Interviewer: The target is sterol carrier protein from Rhodobacterales: MALQDIADGIRAGLSDMNFEGSLKFDCGKDGVIVLADRSATTQDQETDCTIRISRENLTRLLTGKLNPMTGVMMGKLKISGDMGVAMKLGQLLK

The starting minibinder is: SRRLTALGFAALEADEEGEEEEENEVERARLLDFDPNRRSGRIRIEYVRRGVRRVVIIPYTYDPATNIVEARSVDPNRRAAGFFRLQ

The two are predicted to dock like this:
Amino acid sequence: MALQDIADGIRAGLSDMNFEGSLKFDCGKDGVIVLADRSATTQDQETDCTIRISRENLTRLLTGKLNPMTGVMMGKLKISGDMGVAMKLGQLLK
Amino acid sequence: SRRLTALGFAALEADEEGEEEEENEVERARLLDFDPNRRSGRIRIEYVRRGVRRVVIIPYTYDPATNIVEARSVDPNRRAAGFFRLQ
């Protein structure tokens, strides 16, 4: 699944939510997904929070196949910056 | 005294593979050596895993701007990660 397809899916989900703040999924060479202003794009910018994760593990995270805390523990994702933003996103995606 | 609210926590025993396992329920968490000027120390976490009470003591870092405590250990005998809000 290409990163743009993932971003489009996130954008559709965000249209029904009140996500405040900015967060980036940094997938390395595959690019980024930036969540800001109630939208999701693949254009990079500075954000309050960054989650470093492979494209494959991002798909698993968003489809409920990867538990976020287990992922952090196993080194499959790393959260940096404003952790409160990441926690708010996690609660909205439940 | 200030309280810690668990936002999420997972831990594995030394002989486990738990990539897809659910998070563990935290019963109690306490910072052992909190100093607002150091922003790091050790956290004691009491949790339940597979019906058994466990305790782990692992390093944490603290962000005063968000009041979030991040706890993580990569020690093979104490693999664990969690986030807590200090209130």
């Amino acid at each position: 699944m290409a990163l743009q397809d993932i971003a489009d899916g996130i954008r559709a989900g965000l249209s029904d939510m009140n996500f405040e703040g900015s967060l980036k999924f940094d997938c390395g060479k595959d690019g980024v997904i930036v969540l800001a202003d109630r939208s999701a794009t693949t254009q990079d910018q500075e954000t309050d929070c960054t989650i470093r994760i492979s494209r494959e593990n991002l798909t698993r995270l968003l489809t409920g196949k990867l538990n976020p805390m287990t992922g952090v523990m196993m080194g499959k994702l790393k959260i940096s910056g404003d952790m409160g933003v990441a926690m708010k996103l996690g609660q909205l995606l439940k | 005294s200030r309280r810690l609210t668990a936002l999420g926590f997972a831990a594995l025993e030394a002989d486990e593979e738990g990539e897809e396992e659910e998070e563990n329920e935290v019963e109690r968490a306490r910072l052992l050596d909190f100093d607002p000027n150091r922003r790091s120390g050790r956290i004691r976490i009491e949790y339940v895993r597979r019906g058994v009470r466990r305790v782990v003591i692992i390093p944490y870092t603290y962000d005063p701007a968000t009041n979030i405590v991040e706890a993580r250990s990569v020690d093979p005998n104490r693999r664990a990660a969690g986030f807590f809000r200090l209130q």

Designer: All structures and binding effects here are computed, not measured.

Interviewer: The first substitution is p.Glu23Arg, in a binder loop, where glutamate rests against target Asn67 and Met69. What is the consequence for binding?

Designer: Predicted binding is unaltered, so the starting design remains the reference, our best so far. Arginine finds no lasting partner, suggesting those contacts are dispensable.

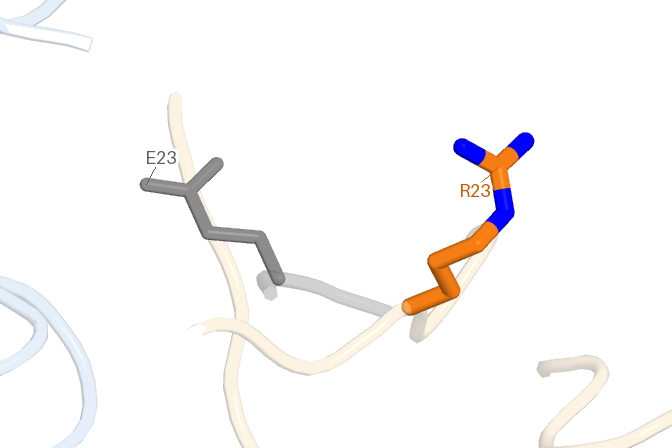
The p.Glu23Arg overlay shows the old side chain in gray and the new in orange, with no target residue, otherwise blue, close enough to draw. Each close-up shows one of several predicted models, with close polar atoms joined by dashes; some don't hold up in repeat predictions, and the text doesn't count them.

Interviewer: Binder Glu21 grazes target Asn67 and Thr70. What happens with p.Glu21Asp?

Designer: Predicted binding stays put. Aspartate brushes target Gly64, Lys65 and Asn67. Binder Glu20 gains contacts with target Leu66 and Asn67, perhaps offsetting binder Glu23 leaving target Met69.

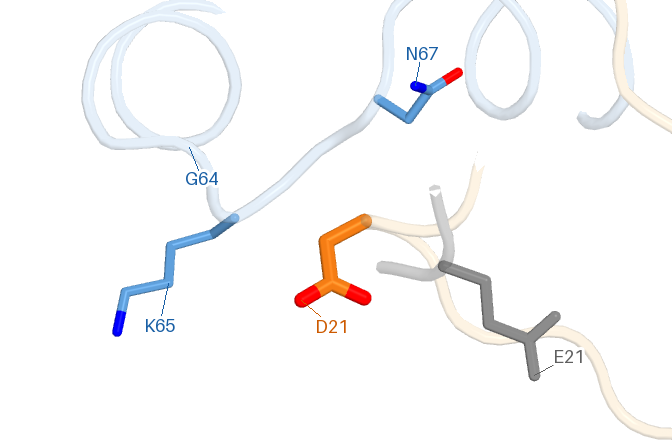
Overlay of p.Glu21Asp beside target Gly64, Lys65 and Asn67.

Interviewer: On the binder's strands, Leu7 meets target Met87, Arg72 hydrogen-bonds to target Val72's backbone, and Gly82 skims target Met69. Does combining p.Leu7Phe, p.Arg72Leu and p.Gly82Tyr gain or lose affinity?

Designer: It loses predicted affinity, and no reliable bound arrangement emerges. Leucine cannot supply arginine's hydrogen bond, and the rings may crowd the interface, but the effects are inseparable.

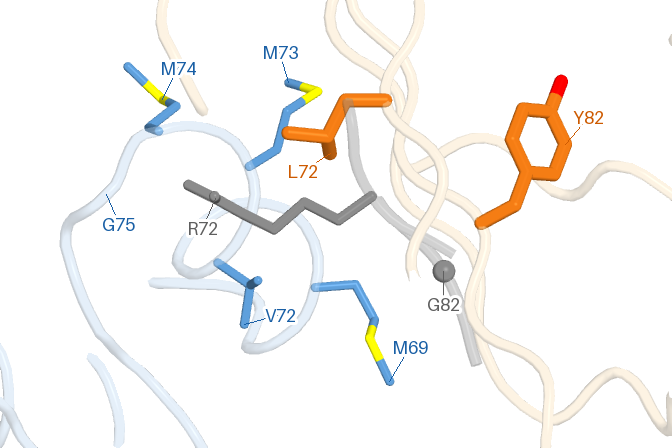
Substitutions p.Arg72Leu and p.Gly82Tyr near target Met69, Val72 and Met73.

Interviewer: Binder Gly8 grazes target Met69, binder Leu12 meets target Met73, and binder Phe83 nestles among target Met69, Val72, Ile79, Met83 and Met87. Would p.Gly8Phe, p.Leu12Gly and p.Phe83Leu together bind better or worse?

Designer: Worse than the reference, by prediction, with uncertain placement. Shrinking hydrophobic side chains may cost packing, though the added ring could also interfere.

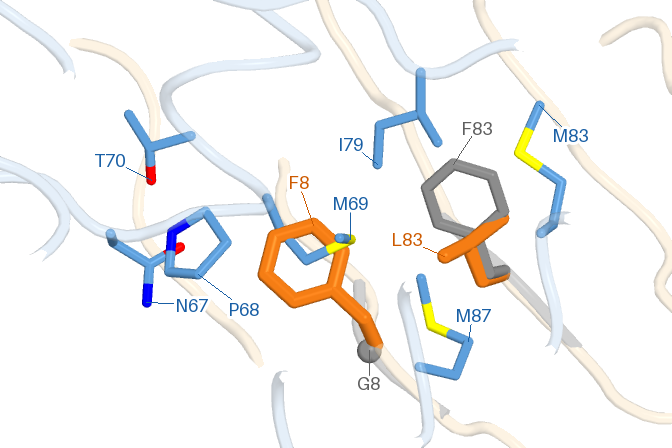
Substitutions p.Phe83Leu and p.Gly8Phe on the earlier pose, near target Met69, Met83 and Met87.

Interviewer: Binder Glu70, on strand five, lightly touches target Met83. Where does p.Glu70Phe land relative to the reference?

Designer: Below it in predicted binding, without a dependable pose. So faint an original contact does not explain the loss.

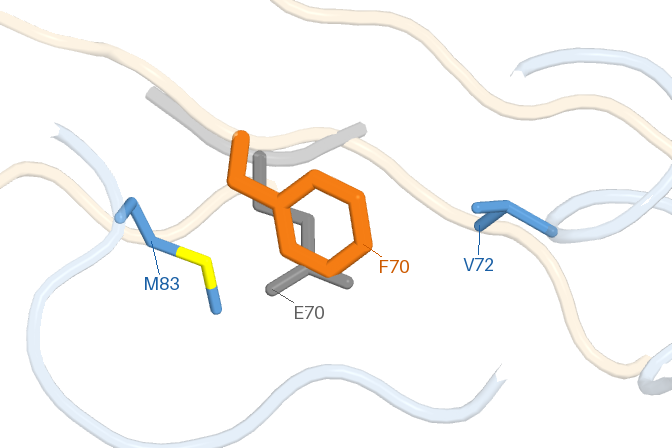
Substitution p.Glu70Phe beside target Val72 and Met83.

Interviewer: In the binder's loop, Glu22 brushes target Asn67. Summarise the effect of p.Glu22Asn.

Designer: Essentially unaltered predicted binding. Asparagine keeps that light touch, while binder Glu23 leaves target Asn67. The charge at binder position 22 seems unnecessary.

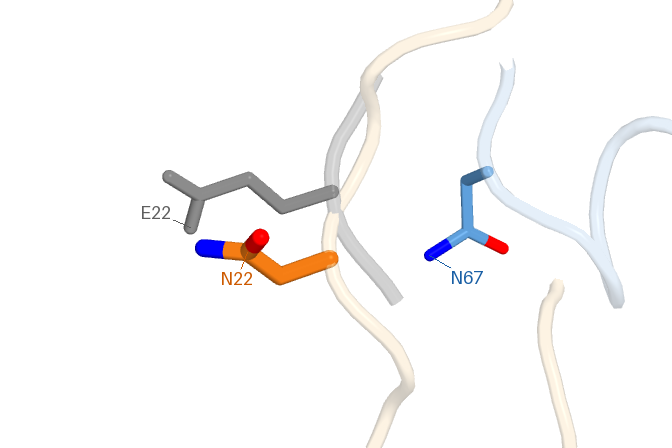
Substitution p.Glu22Asn beside target Asn67.

Interviewer: Binder Glu19 lies against target Lys76, forming a salt bridge. What happens with p.Glu19Asp?

Designer: Binding is expected to stay level. Aspartate bridges to target Arg60 and Lys76, touches Leu66 and Thr70, and bonds backbone to backbone with Asn67. Neighbouring loop contacts shift too, yet this richer network brings no evident advantage.

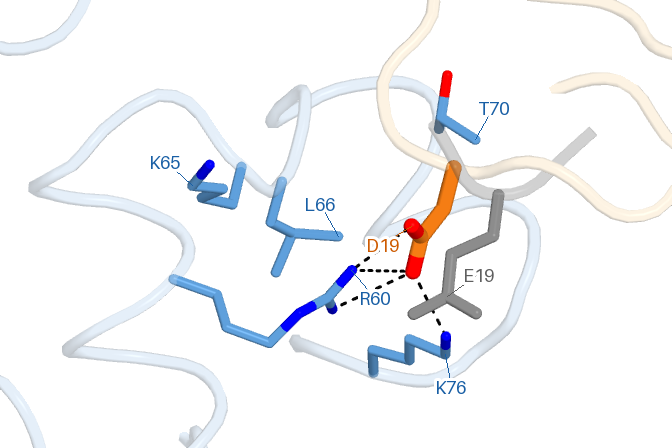
Substitution p.Glu19Asp among target Arg60, Leu66, Thr70 and Lys76.

Interviewer: Binder Phe9 and Glu22 graze target Met69 and Asn67 respectively, and binder Glu23 rests on both. Do p.Phe9Trp, p.Glu22Ala and p.Glu23Asp together gain or lose affinity?

Designer: Neither; modelled affinity is conserved. Tryptophan still only skims target Met69, and both loop replacements disengage, again suggesting these contacts matter little.

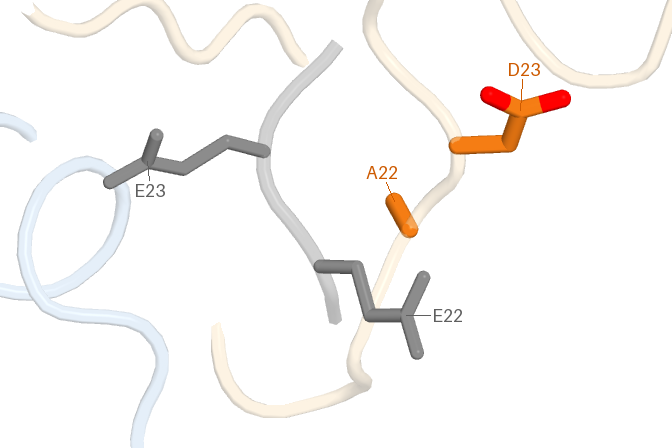
Overlay of p.Glu23Asp and p.Glu22Ala, with no target residue close enough to draw.

Interviewer: Binder Glu20 has no steady partner, Glu23 meets target Asn67 and Met69, and binder Phe83 occupies the methionine-rich patch. Would p.Glu20Ser, p.Glu23Asp and p.Phe83Arg together bind better or worse?

Designer: Worse, the prediction says, and the pose is unresolved. Burying arginine's charge among hydrophobic residues is a plausible cause, though this design does not isolate it.

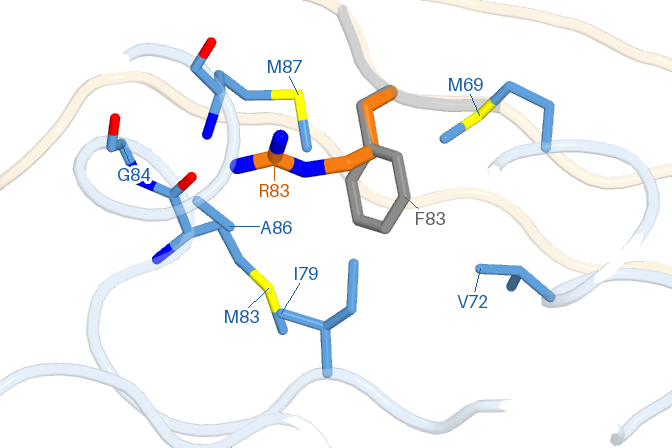
Substitution p.Phe83Arg on the earlier pose, among target Met69, Val72, Ile79, Met83 and Met87.

Interviewer: Binder Arg72 bonds to target Val72's backbone, binder Arg79 lies against target Met73 and Met74, and binder Ala80 grazes target Met73. Where does combining p.Arg72Lys, p.Arg79Glu and p.Ala80Val land?

Designer: Below the reference in computed binding, with no trustworthy placement. Replacing the arginines may sacrifice their reach and packing, but individual contributions are unclear.

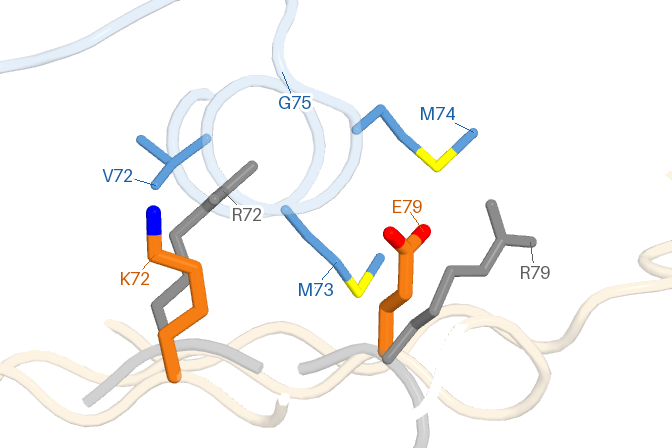
Substitutions p.Arg72Lys and p.Arg79Glu on the earlier pose, near target Val72, Met73 and Met74.

Interviewer: Back at binder Glu70, which skims target Met83, what is the consequence of p.Glu70Val?

Designer: Reduced predicted binding, again without a settled pose. Both hydrophobic replacements fare worse, so polarity or charge may matter here in ways the contacts don't reveal.

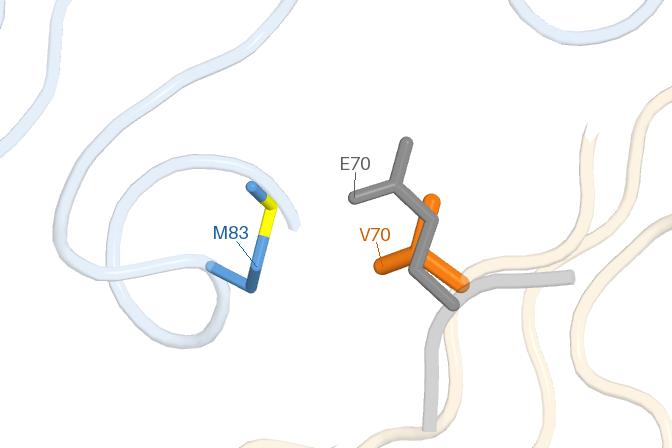
Substitution p.Glu70Val beside target Met83.

Interviewer: Binder Ala81, on strand six, sits against target Val72 and Met73. What happens with p.Ala81Leu?

Designer: Predicted binding rises sharply, making this the new reference. Leucine keeps those partners and reaches target Met69, probably filling hydrophobic space alanine leaves empty. Binder Leu7 gains target Gln91 and binder Ala10 gains target Thr70, while binder Glu23's packing and Arg72's hydrogen bond disappear.

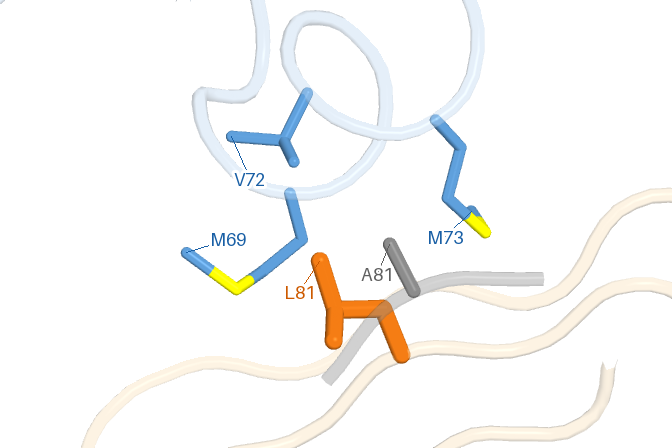
Substitution p.Ala81Leu against target Met69, Val72 and Met73.

Interviewer: Binder Ala10 now meets target Met69 and Thr70, and Leu81 holds its hydrophobic patch. Binder Glu20 bridges to target Arg60 and Lys76, also contacting Leu66, Asn67 and Met74. Do p.Ala10Tyr, p.Glu20Gln and p.Leu81Val together gain or lose affinity?

Designer: Predicted affinity falls steeply, and no convincing pose remains. Tyrosine may crowd the target, glutamine cannot form salt bridges, and valine has less reach; any could contribute.

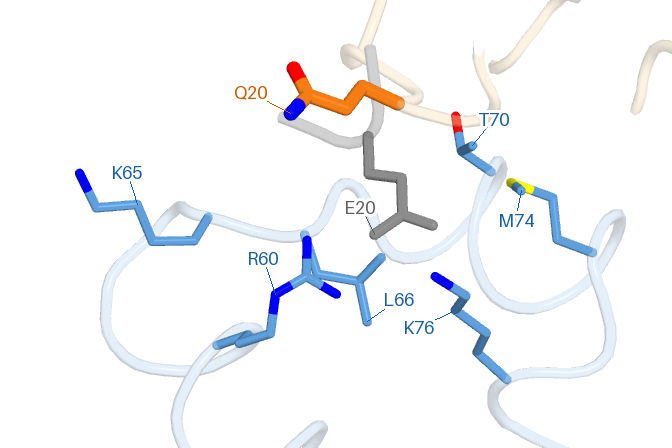
Substitution p.Glu20Gln on the earlier pose, near target Arg60, Leu66, Met74 and Lys76.

Interviewer: Binder Gly8 and Ala80 graze target Met69 and Met73 respectively, while binder Glu21 leans on target Lys65. Would p.Gly8Ala, p.Glu21Asp and p.Ala80Val together bind better or worse?

Designer: Better than the reference, as modelled, so all three carry forward alongside Leu81. Alanine settles against target Met69 and Met87, while the other positions keep their contacts. Its added methyl may explain the gain, but the credit belongs to the combination.

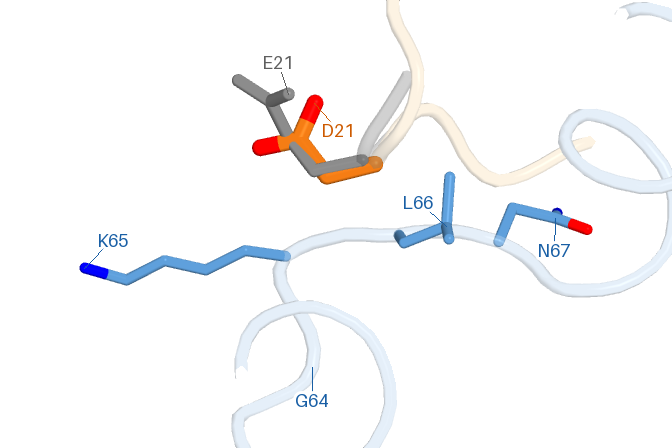
Substitution p.Glu21Asp beside target Gly64, Lys65, Leu66 and Asn67.

Interviewer: Binder Phe83 now contacts target Met69, Met83 and Met87. Where does p.Phe83Tyr land?

Designer: Above the reference in predicted binding, and it takes over that role. Tyrosine keeps the same partners, consistent with aromatic rings suiting methionines. The contacts don't explain why the hydroxyl helps.

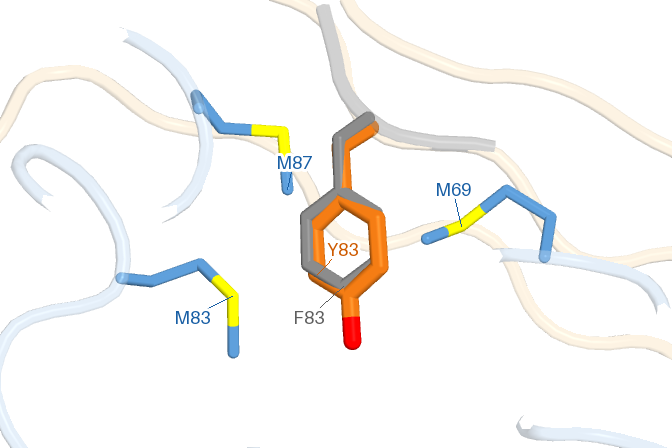
Substitution p.Phe83Tyr among target Met69, Met83 and Met87.

Interviewer: Binder Ala8 meets target Met69 and Met87, and binder Ala10 meets target Met69 and Thr70. Binder Glu20 engages target Leu66, Asn67, Met74 and Lys76. Summarise the effect of combining p.Ala8Ser, p.Ala10Ile and p.Glu20Asp.

Designer: Greatly reduced predicted binding, so the reference stands. Serine and isoleucine retain only target Met69, and aspartate disengages. Binder Leu12, Asp21 and Glu22 lose target Thr70, Lys65 and Asn67 respectively. Altered strand packing, a shorter acidic side chain, or both may displace the loop.

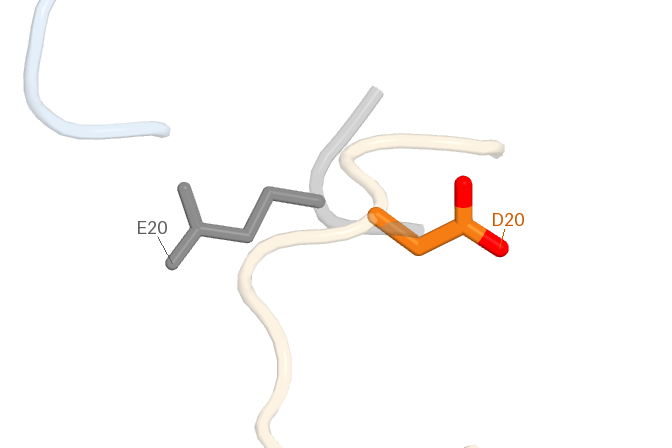
Overlay of p.Glu20Asp, with no target residue close enough to draw.

Interviewer: Which design is best overall?

Designer: The one carrying p.Gly8Ala, p.Glu21Asp, p.Ala80Val, p.Ala81Leu and p.Phe83Tyr, predicted to bind far better than the start, with a confidently modelled interface: SRRLTALAFAALEADEEGEEDEENEVERARLLDFDPNRRSGRIRIEYVRRGVRRVVIIPYTYDPATNIVEARSVDPNRRVLGYFRLQ

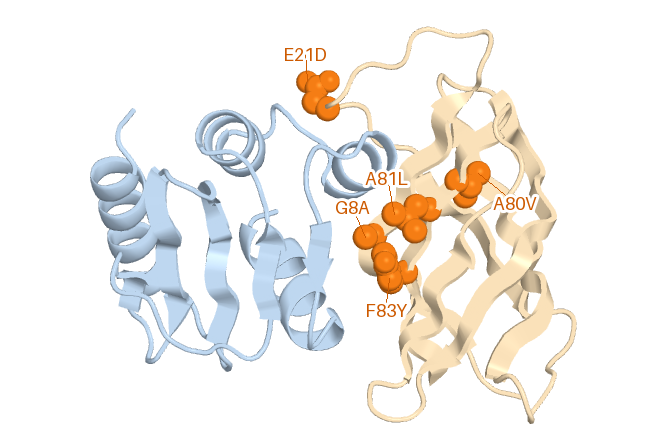
The final complex, with the target pale blue, the binder pale orange and side chains differing from the start as orange spheres.

Interviewer: What does this target want from a binder?

Designer: The predictions favor close hydrophobic packing against its helical methionines. Binder Leu81 covers target Met69, Val72 and Met73, while an aromatic at binder position 83, preferably tyrosine, meets target Met69, Met83 and Met87. The binder's Leu7, Leu12, Ile68 and small Ala8 and Ala10 complete that surface, and its Arg79 bonds to target Met73's backbone.

They also appear to favor binder Glu20 reaching target Lys76, although that position changes only in combinations. The loop residues around it tolerate the replacements tried. Avoid hydrophobic replacements for binder Glu70 and, more tentatively, charge at binder position 83, bulk at 8 or 10, shrinking 12 or 81, and replacing Arg72 or Arg79.